Mutating a minibinder against a bacterial toxin

The target is a bacterial toxin, or possibly one domain of it: MRVVKETFGFDWDEGNREKPRSHGLTPEETEEAFFDENKVAFADWKHSAKEQRITLLGKTKKGRLLNITYMIRAKKIRIITARPINRKEVALYEKAA

The starting binder is: DEEEEDERFVRLADKVLEIVKKYKGKDSSEMIEEVERLFEENDVDEENKRYLYMFMEIVAKKLAQ

Co-folded model of the target and the binder:
Amino acid sequence: MRVVKETFGFDWDEGNREKPRSHGLTPEETEEAFFDENKVAFADWKHSAKEQRITLLGKTKKGRLLNITYMIRAKKIRIITARPINRKEVALYEKAA
Amino acid sequence: DEEEEDERFVRLADKVLEIVKKYKGKDSSEMIEEVERLFEENDVDEENKRYLYMFMEIVAKKLAQ
């Protein structure tokens, strides 16, 4: 998936800027996962009805694996949540690579 | 106990990957049927089914390239 190439960057505001920080992540680290060539993306099964939410499993430059839920709004990537990956997700990321 | 469940999930993911490889270049309906039988035989809950269905789709797409 080449979502970064087809968007006008990232949509950060007061509503979402602090969400990565609750897990010790900077916005910059969160953005890095989108450039991981081995990233895995799939529809968010909890919110797929009328919202185009996507879950991304991706690695930062320092090698930290993240689970990021995002949507496209006004052709920008809007991060909804960001957290460290869990063990099941690590397995899927590694086996899909 | 959680560690044992994670190991079971990893083994299921490996079996899904094997099924996808088995049906490379073939009709996806047979692949899906075999994956669904795997889920039934292993009593896979709905959360793990969603993970594994998405995994199946992702790896099938990558192998088709």

Every structure and binding effect here is computed, not measured.

Do glycine in place of the binder's Phe9 and serine in place of its Met54 damage the interface? Phe9, in helix 1, rests on the toxin's Lys88 and Leu92, and Met54, in helix 3, on its Phe42. Result: yes, predicted binding suffers badly. No reliable pose emerges, perhaps because both mutations remove hydrophobic bulk. The starting design stays.

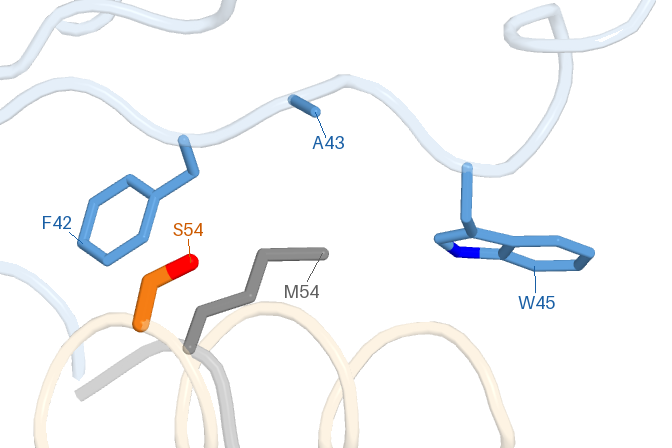
Serine in place of Met54 near the toxin's Phe42, Ala43 and Trp45, with the old side chain gray, the new one orange and the toxin's residues blue. In every panel, a dashed line is a polar contact in that particular model; the description keeps to bonds found in a majority of the models.

Do asparagine in place of Asp6 and lysine in place of Phe55 help or harm? Asp6 forms a salt bridge with the toxin's Arg87, while Phe55 lies against its Leu92, Lys95 and Ala96. Result: they harm predicted binding greatly and are dropped. The complex becomes uncertain, and either the lost salt bridge or a charge on a hydrophobic patch could be responsible.

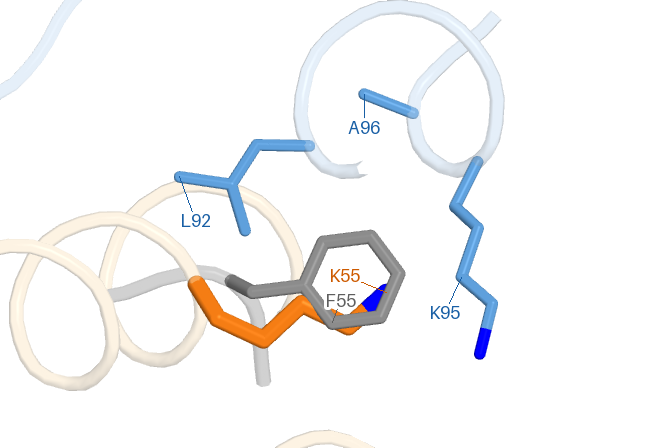
Lysine in place of Phe55, with the toxin's Leu92, Lys95 and Ala96.

Lysine in place of Arg50 and asparagine in place of Leu52: good idea or bad? Arg50 leans on the toxin's Trp45, and Leu52 has no lasting partner on the toxin. Result: bad, as predicted binding plunges, so neither stays. No convincing pose remains. Leu52 may support the binder's own fold, but that is a guess.

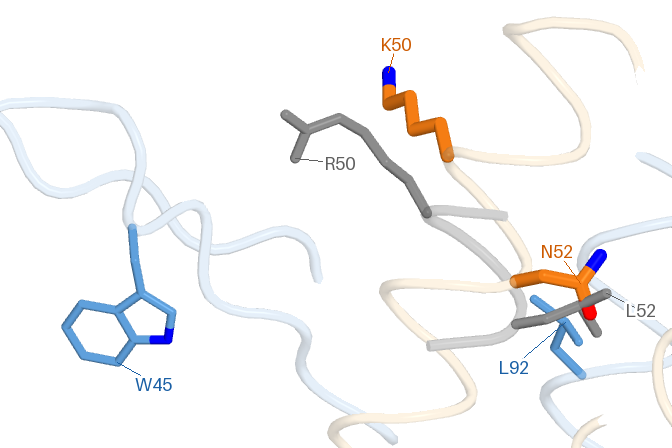
Lysine in place of Arg50 and asparagine in place of Leu52, with the toxin's Trp45 and Leu92.

Should serine in place of Phe9 go into affinity maturation? This time the ring against the toxin's Lys88 and Leu92 is the only thing changed. Result: no, it seems to undermine predicted binding severely. The binder again lacks a dependable pose. Glycine and serine both leave space unfilled, suggesting that this position needs bulk.

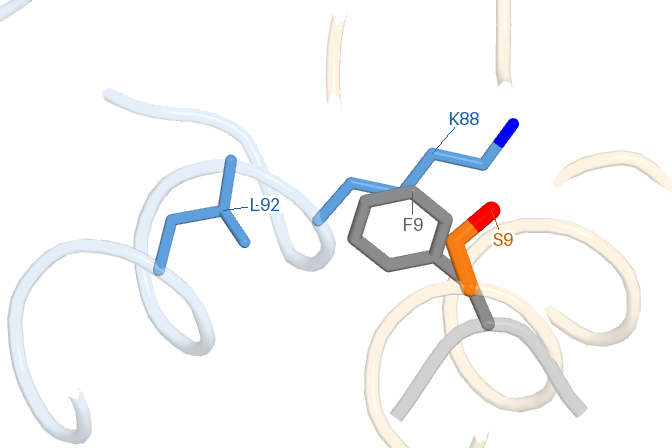
Serine in place of Phe9, laid onto the earlier pose beside the toxin's Lys88 and Leu92.

Is the interface damaged by threonine in place of Glu5, methionine in place of Asp6, tyrosine in place of Phe55 and glutamate in place of Lys62? Glu5 and Asp6 pair with the toxin's Lys88 and Arg87, Phe55 covers its Leu92, Lys95 and Ala96, and Lys62 hydrogen-bonds to its Ala96 backbone. Result: yes, predicted binding suffers, and all are dropped. Both salt bridges go, although the binder's Glu3 and Glu47 form substitutes. Tyr55, Val59 and Glu62 lose most or all contact with the toxin's Ala96, which may contribute.

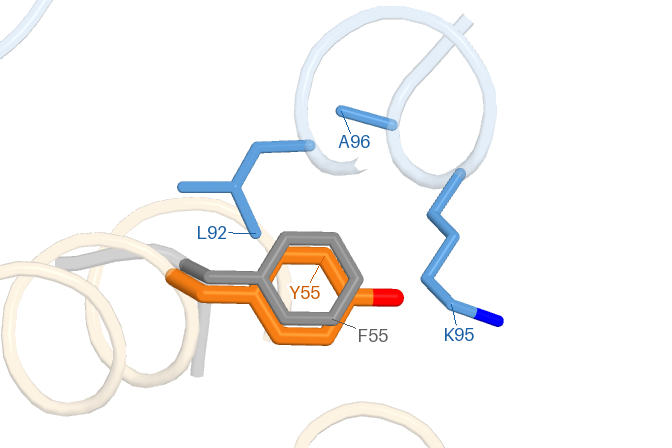
Tyrosine in place of Phe55, with the toxin's Leu92, Lys95 and Ala96.

Do glutamine in place of Glu5 and isoleucine in place of Asp14 help or harm? These acids form salt bridges with the toxin's Lys88 and Lys95, respectively. Result: they do heavy harm to predicted binding and are discarded. No trustworthy pose is found, possibly because two attractions to a positively charged helix vanish together.

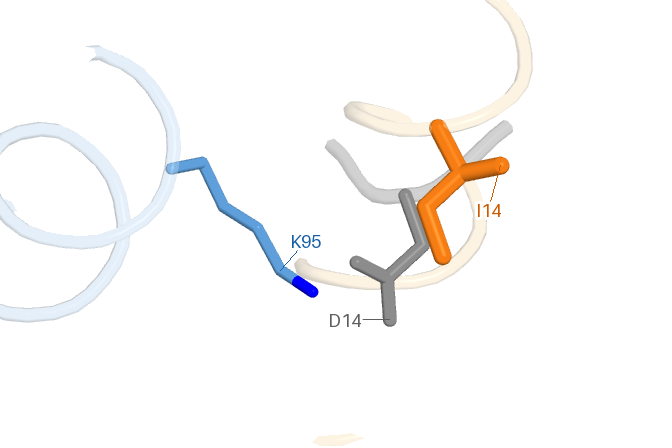
Isoleucine in place of Asp14, with the toxin's Lys95.

Leucine in place of Ala13 and lysine in place of Leu17: good idea or bad? In helix 1, Ala13 touches the toxin's Lys95 and Leu17 only grazes it. Result: good, with predicted affinity rising, and this becomes the best design so far. Leu13 reaches the toxin's Ala91, Leu92 and Lys95, while Lys17 hydrogen-bonds to the Lys95 backbone. Fuller packing, the new bond or both may explain the gain.

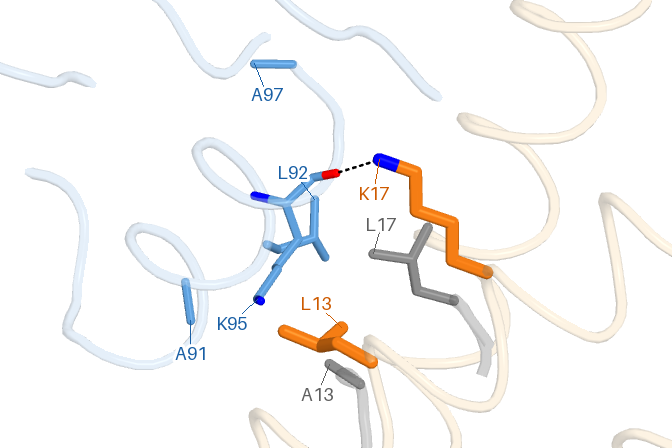
Leucine in place of Ala13 and lysine in place of Leu17, with the toxin's Ala91, Leu92, Lys95 and Ala97.

Should serine in place of Met54, alone this time, go into affinity maturation? The methionine sits against the toxin's Phe42. Result: yes, it seems to boost predicted binding and is carried forward. Ser54 still touches Phe42 and adds a hydrogen bond to the toxin's Trp45, which the binder's Arg50 now contacts again. That bond may be the benefit, and the first trial's loss now looks more like the work of Gly9.

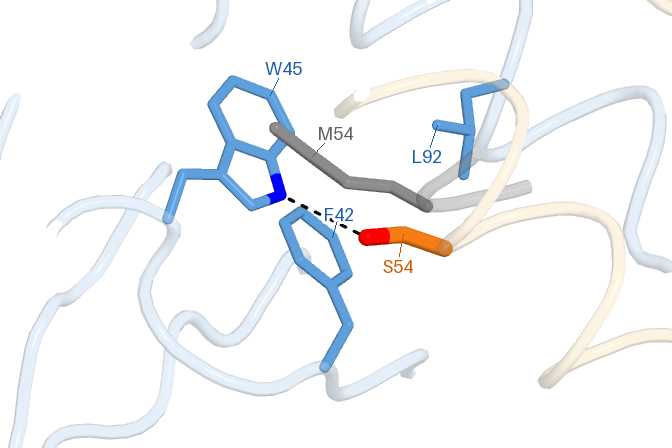
Serine in place of Met54, with the toxin's Phe42, Trp45 and Leu92.

Does arginine in place of Glu2 damage the interface? Glu2, at the start of helix 1, makes no regular contact with the toxin. Result: no, predicted binding holds, though the mutation is not kept. Arg2 finds no steady partner either, which probably explains why reversing the charge matters little.

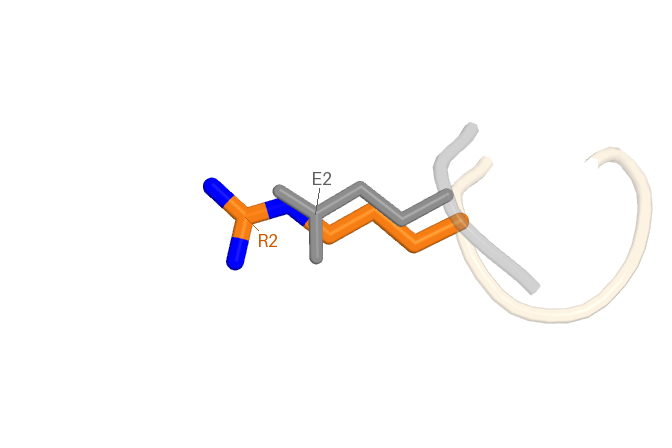
Arginine in place of Glu2, with no toxin residue close enough to draw.

Do serine in place of Asp1 and arginine in place of Ser54 help or harm? Asp1 has no steady partner, while Ser54 contacts the toxin's Phe42 and Trp45. Result: neither, by prediction, so the best design so far stands. Arg54 keeps Phe42 but loses the Trp45 bond, and the binder's Lys17 gains one to the toxin's Ala97 backbone. Gains and losses may cancel.

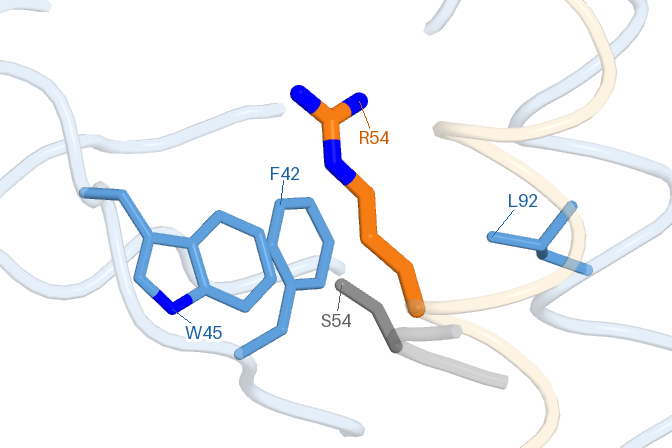
Arginine in place of Ser54, with the toxin's Phe42, Trp45 and Leu92.

Arginine in place of both Glu2 and Ser54, glutamine in place of Asp14 and leucine in place of Asn48: good idea or bad? Glu2 is free, Ser54 meets the toxin's Phe42 and Trp45, Asp14 pairs with its Lys95, and Asn48 hydrogen-bonds to its Lys88. Result: good, as predicted affinity rises, and all four are kept. Leu48 and Val10 now lie against the toxin's Lys88 and Lys95, Arg54 retains Phe42, and Gln14 loses contact. Arg2 rests on the toxin's Arg87 despite their like charges. Both arginines looked neutral earlier, so hydrophobic packing along the lysines may be the gain, but nothing isolates it.

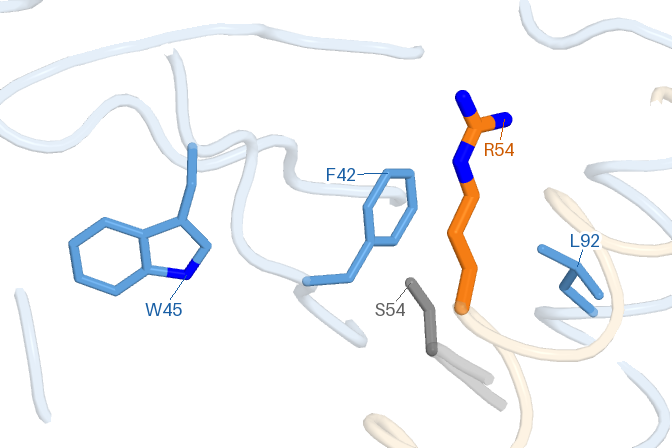
Arginine in place of Ser54, shown beside the toxin's Phe42, Trp45 and Leu92.

Should lysine in place of Arg54 and arginine in place of Lys61 go into affinity maturation? Arg54 rests on the toxin's Phe42, and Lys61 skims its strand from Ala41 to Ala43. Result: optional, since predicted binding seems unaffected, and they are left out. Lys54 keeps Phe42 and Arg61 settles on Ala41. Both swaps preserve a long, positive side chain, which may be why little changes.

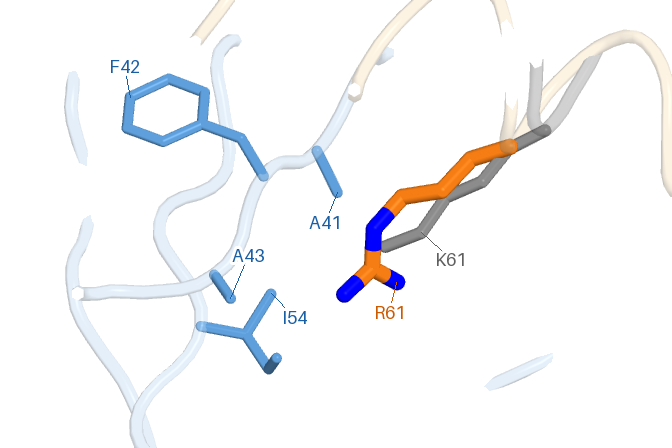
Arginine in place of Lys61, with the toxin's Ala41, Phe42, Ala43 and Ile54.

Does isoleucine in place of Asp6 damage the interface? Asp6 still holds its salt bridge to the toxin's Arg87. Result: yes, predicted binding suffers greatly, so Asp6 stays. Ile6 touches Arg87, but the pose shifts and the binder's Arg2, Val10 and Leu48 lose contacts. The negative charge probably anchors this end, consistent with the losses in trials carrying asparagine or methionine here.

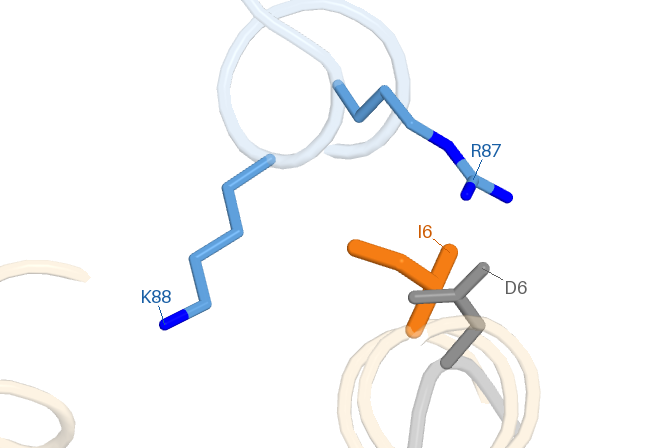
Isoleucine in place of Asp6, with the toxin's Arg87 and Lys88.

Do aspartate in place of Tyr51 and leucine in place of Phe55 help or harm? Tyr51 hydrogen-bonds to the toxin's Asn86 and leans on its Lys88, and Phe55 covers its Leu92, Lys95 and Ala96. Result: they harm predicted binding sharply and are rejected. No credible pose survives, plausibly because helix 3 loses two aromatic rings at once.

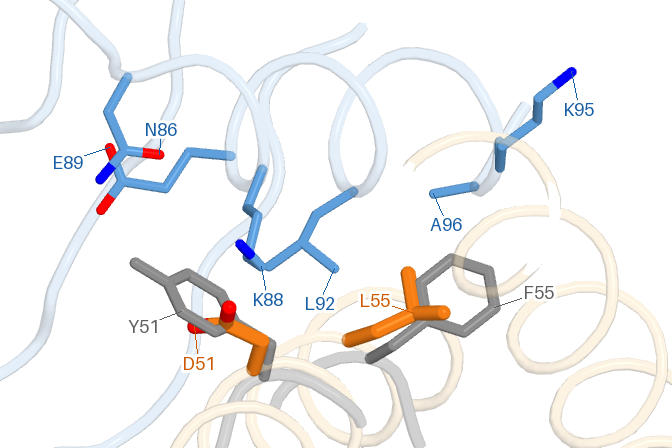
Aspartate in place of Tyr51 and leucine in place of Phe55, laid onto the earlier pose near the toxin's Asn86, Lys88, Leu92 and Lys95.

Histidine in place of Arg2 and phenylalanine in place of Tyr51: good idea or bad? Arg2 lies on the toxin's Arg87, and Tyr51 meets its Asn86 and Lys88. Result: bad, with predicted binding dropping steeply, so both are abandoned. Phe51 contacts the toxin's Lys88 and Leu92 but cannot bond to Asn86. His2 only brushes Arg87, and Leu48 leaves Lys88. The missing hydroxyl is a likely cause, though His2 may share the blame.

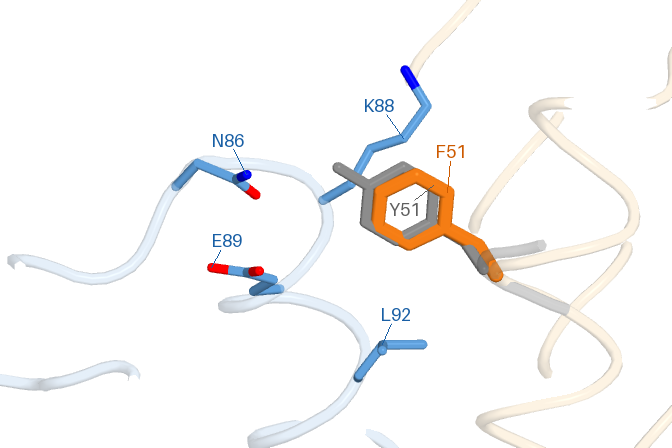
Phenylalanine in place of Tyr51, with the toxin's Asn86, Lys88, Glu89 and Leu92.

Should lysine in place of Arg54 and phenylalanine in place of Ile58 go into affinity maturation? Arg54 touches the toxin's Phe42, and Ile58 nestles among its Val40, Phe42 and Leu92. Result: no, they seem to undermine predicted binding badly, leaving no reliable pose. Lys54 was tolerated earlier, so the likelier cause is a ring too large for the space Ile58 fills.

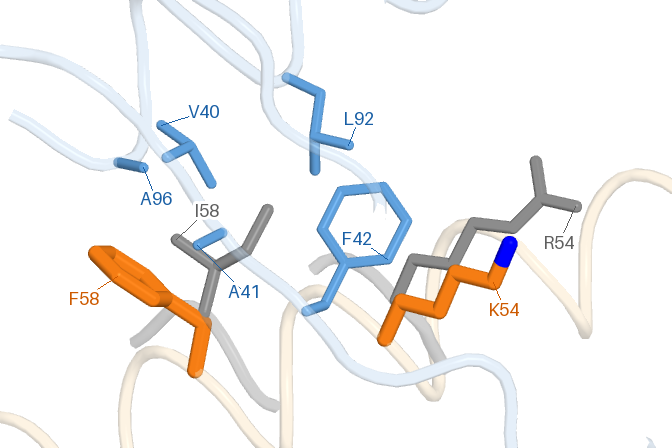
Lysine in place of Arg54 and phenylalanine in place of Ile58, with the toxin's Val40, Phe42 and Leu92.

The best design overall comes from the eleventh trial and carries Arg2, Leu13, Gln14, Lys17, Leu48 and Arg54. It is predicted to bind far better than the starting design, with a confidently modelled interface.

Its sequence is: DREEEDERFVRLLQKVKEIVKKYKGKDSSEMIEEVERLFEENDVDEELKRYLYRFMEIVAKKLAQ

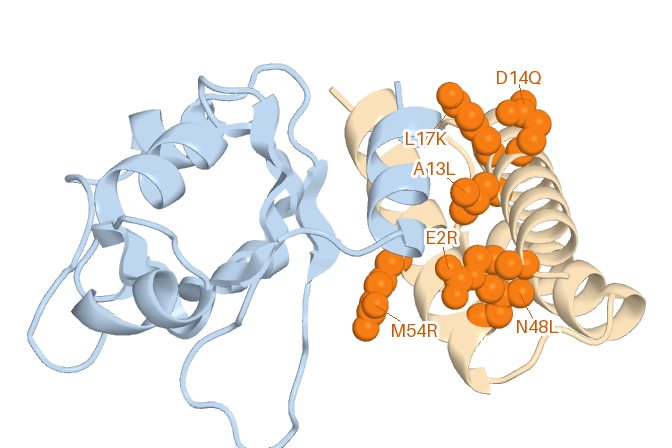
The final complex, with the toxin pale blue, the binder pale orange and the side chains that differ from the start as orange spheres.

Against this toxin, the predictions favor hydrophobic cover along the helix from Arg87 to Ala96, held by a few polar anchors. On the binder's helix 1, that means an acid at position 6 facing the toxin's Arg87 and a bulky ring at 9. Leucine at 13 and lysine at 17, favored as a pair, add packing and bonds to the toxin's backbone.

On helix 3, the predictions favor tyrosine at 51 for the toxin's Asn86, phenylalanine at 55 over its Leu92, Lys95 and Ala96, and isoleucine at 58 against its Val40 and Phe42, though substitutions at these three were only tried alongside others. Leucine at 48 appears to suit the toxin's Lys88, and position 54 accepts serine, arginine or lysine. The changes to avoid are neutralizing Asp6, shrinking Phe9 and, less certainly, replacing Tyr51 or Phe55 or enlarging Ile58.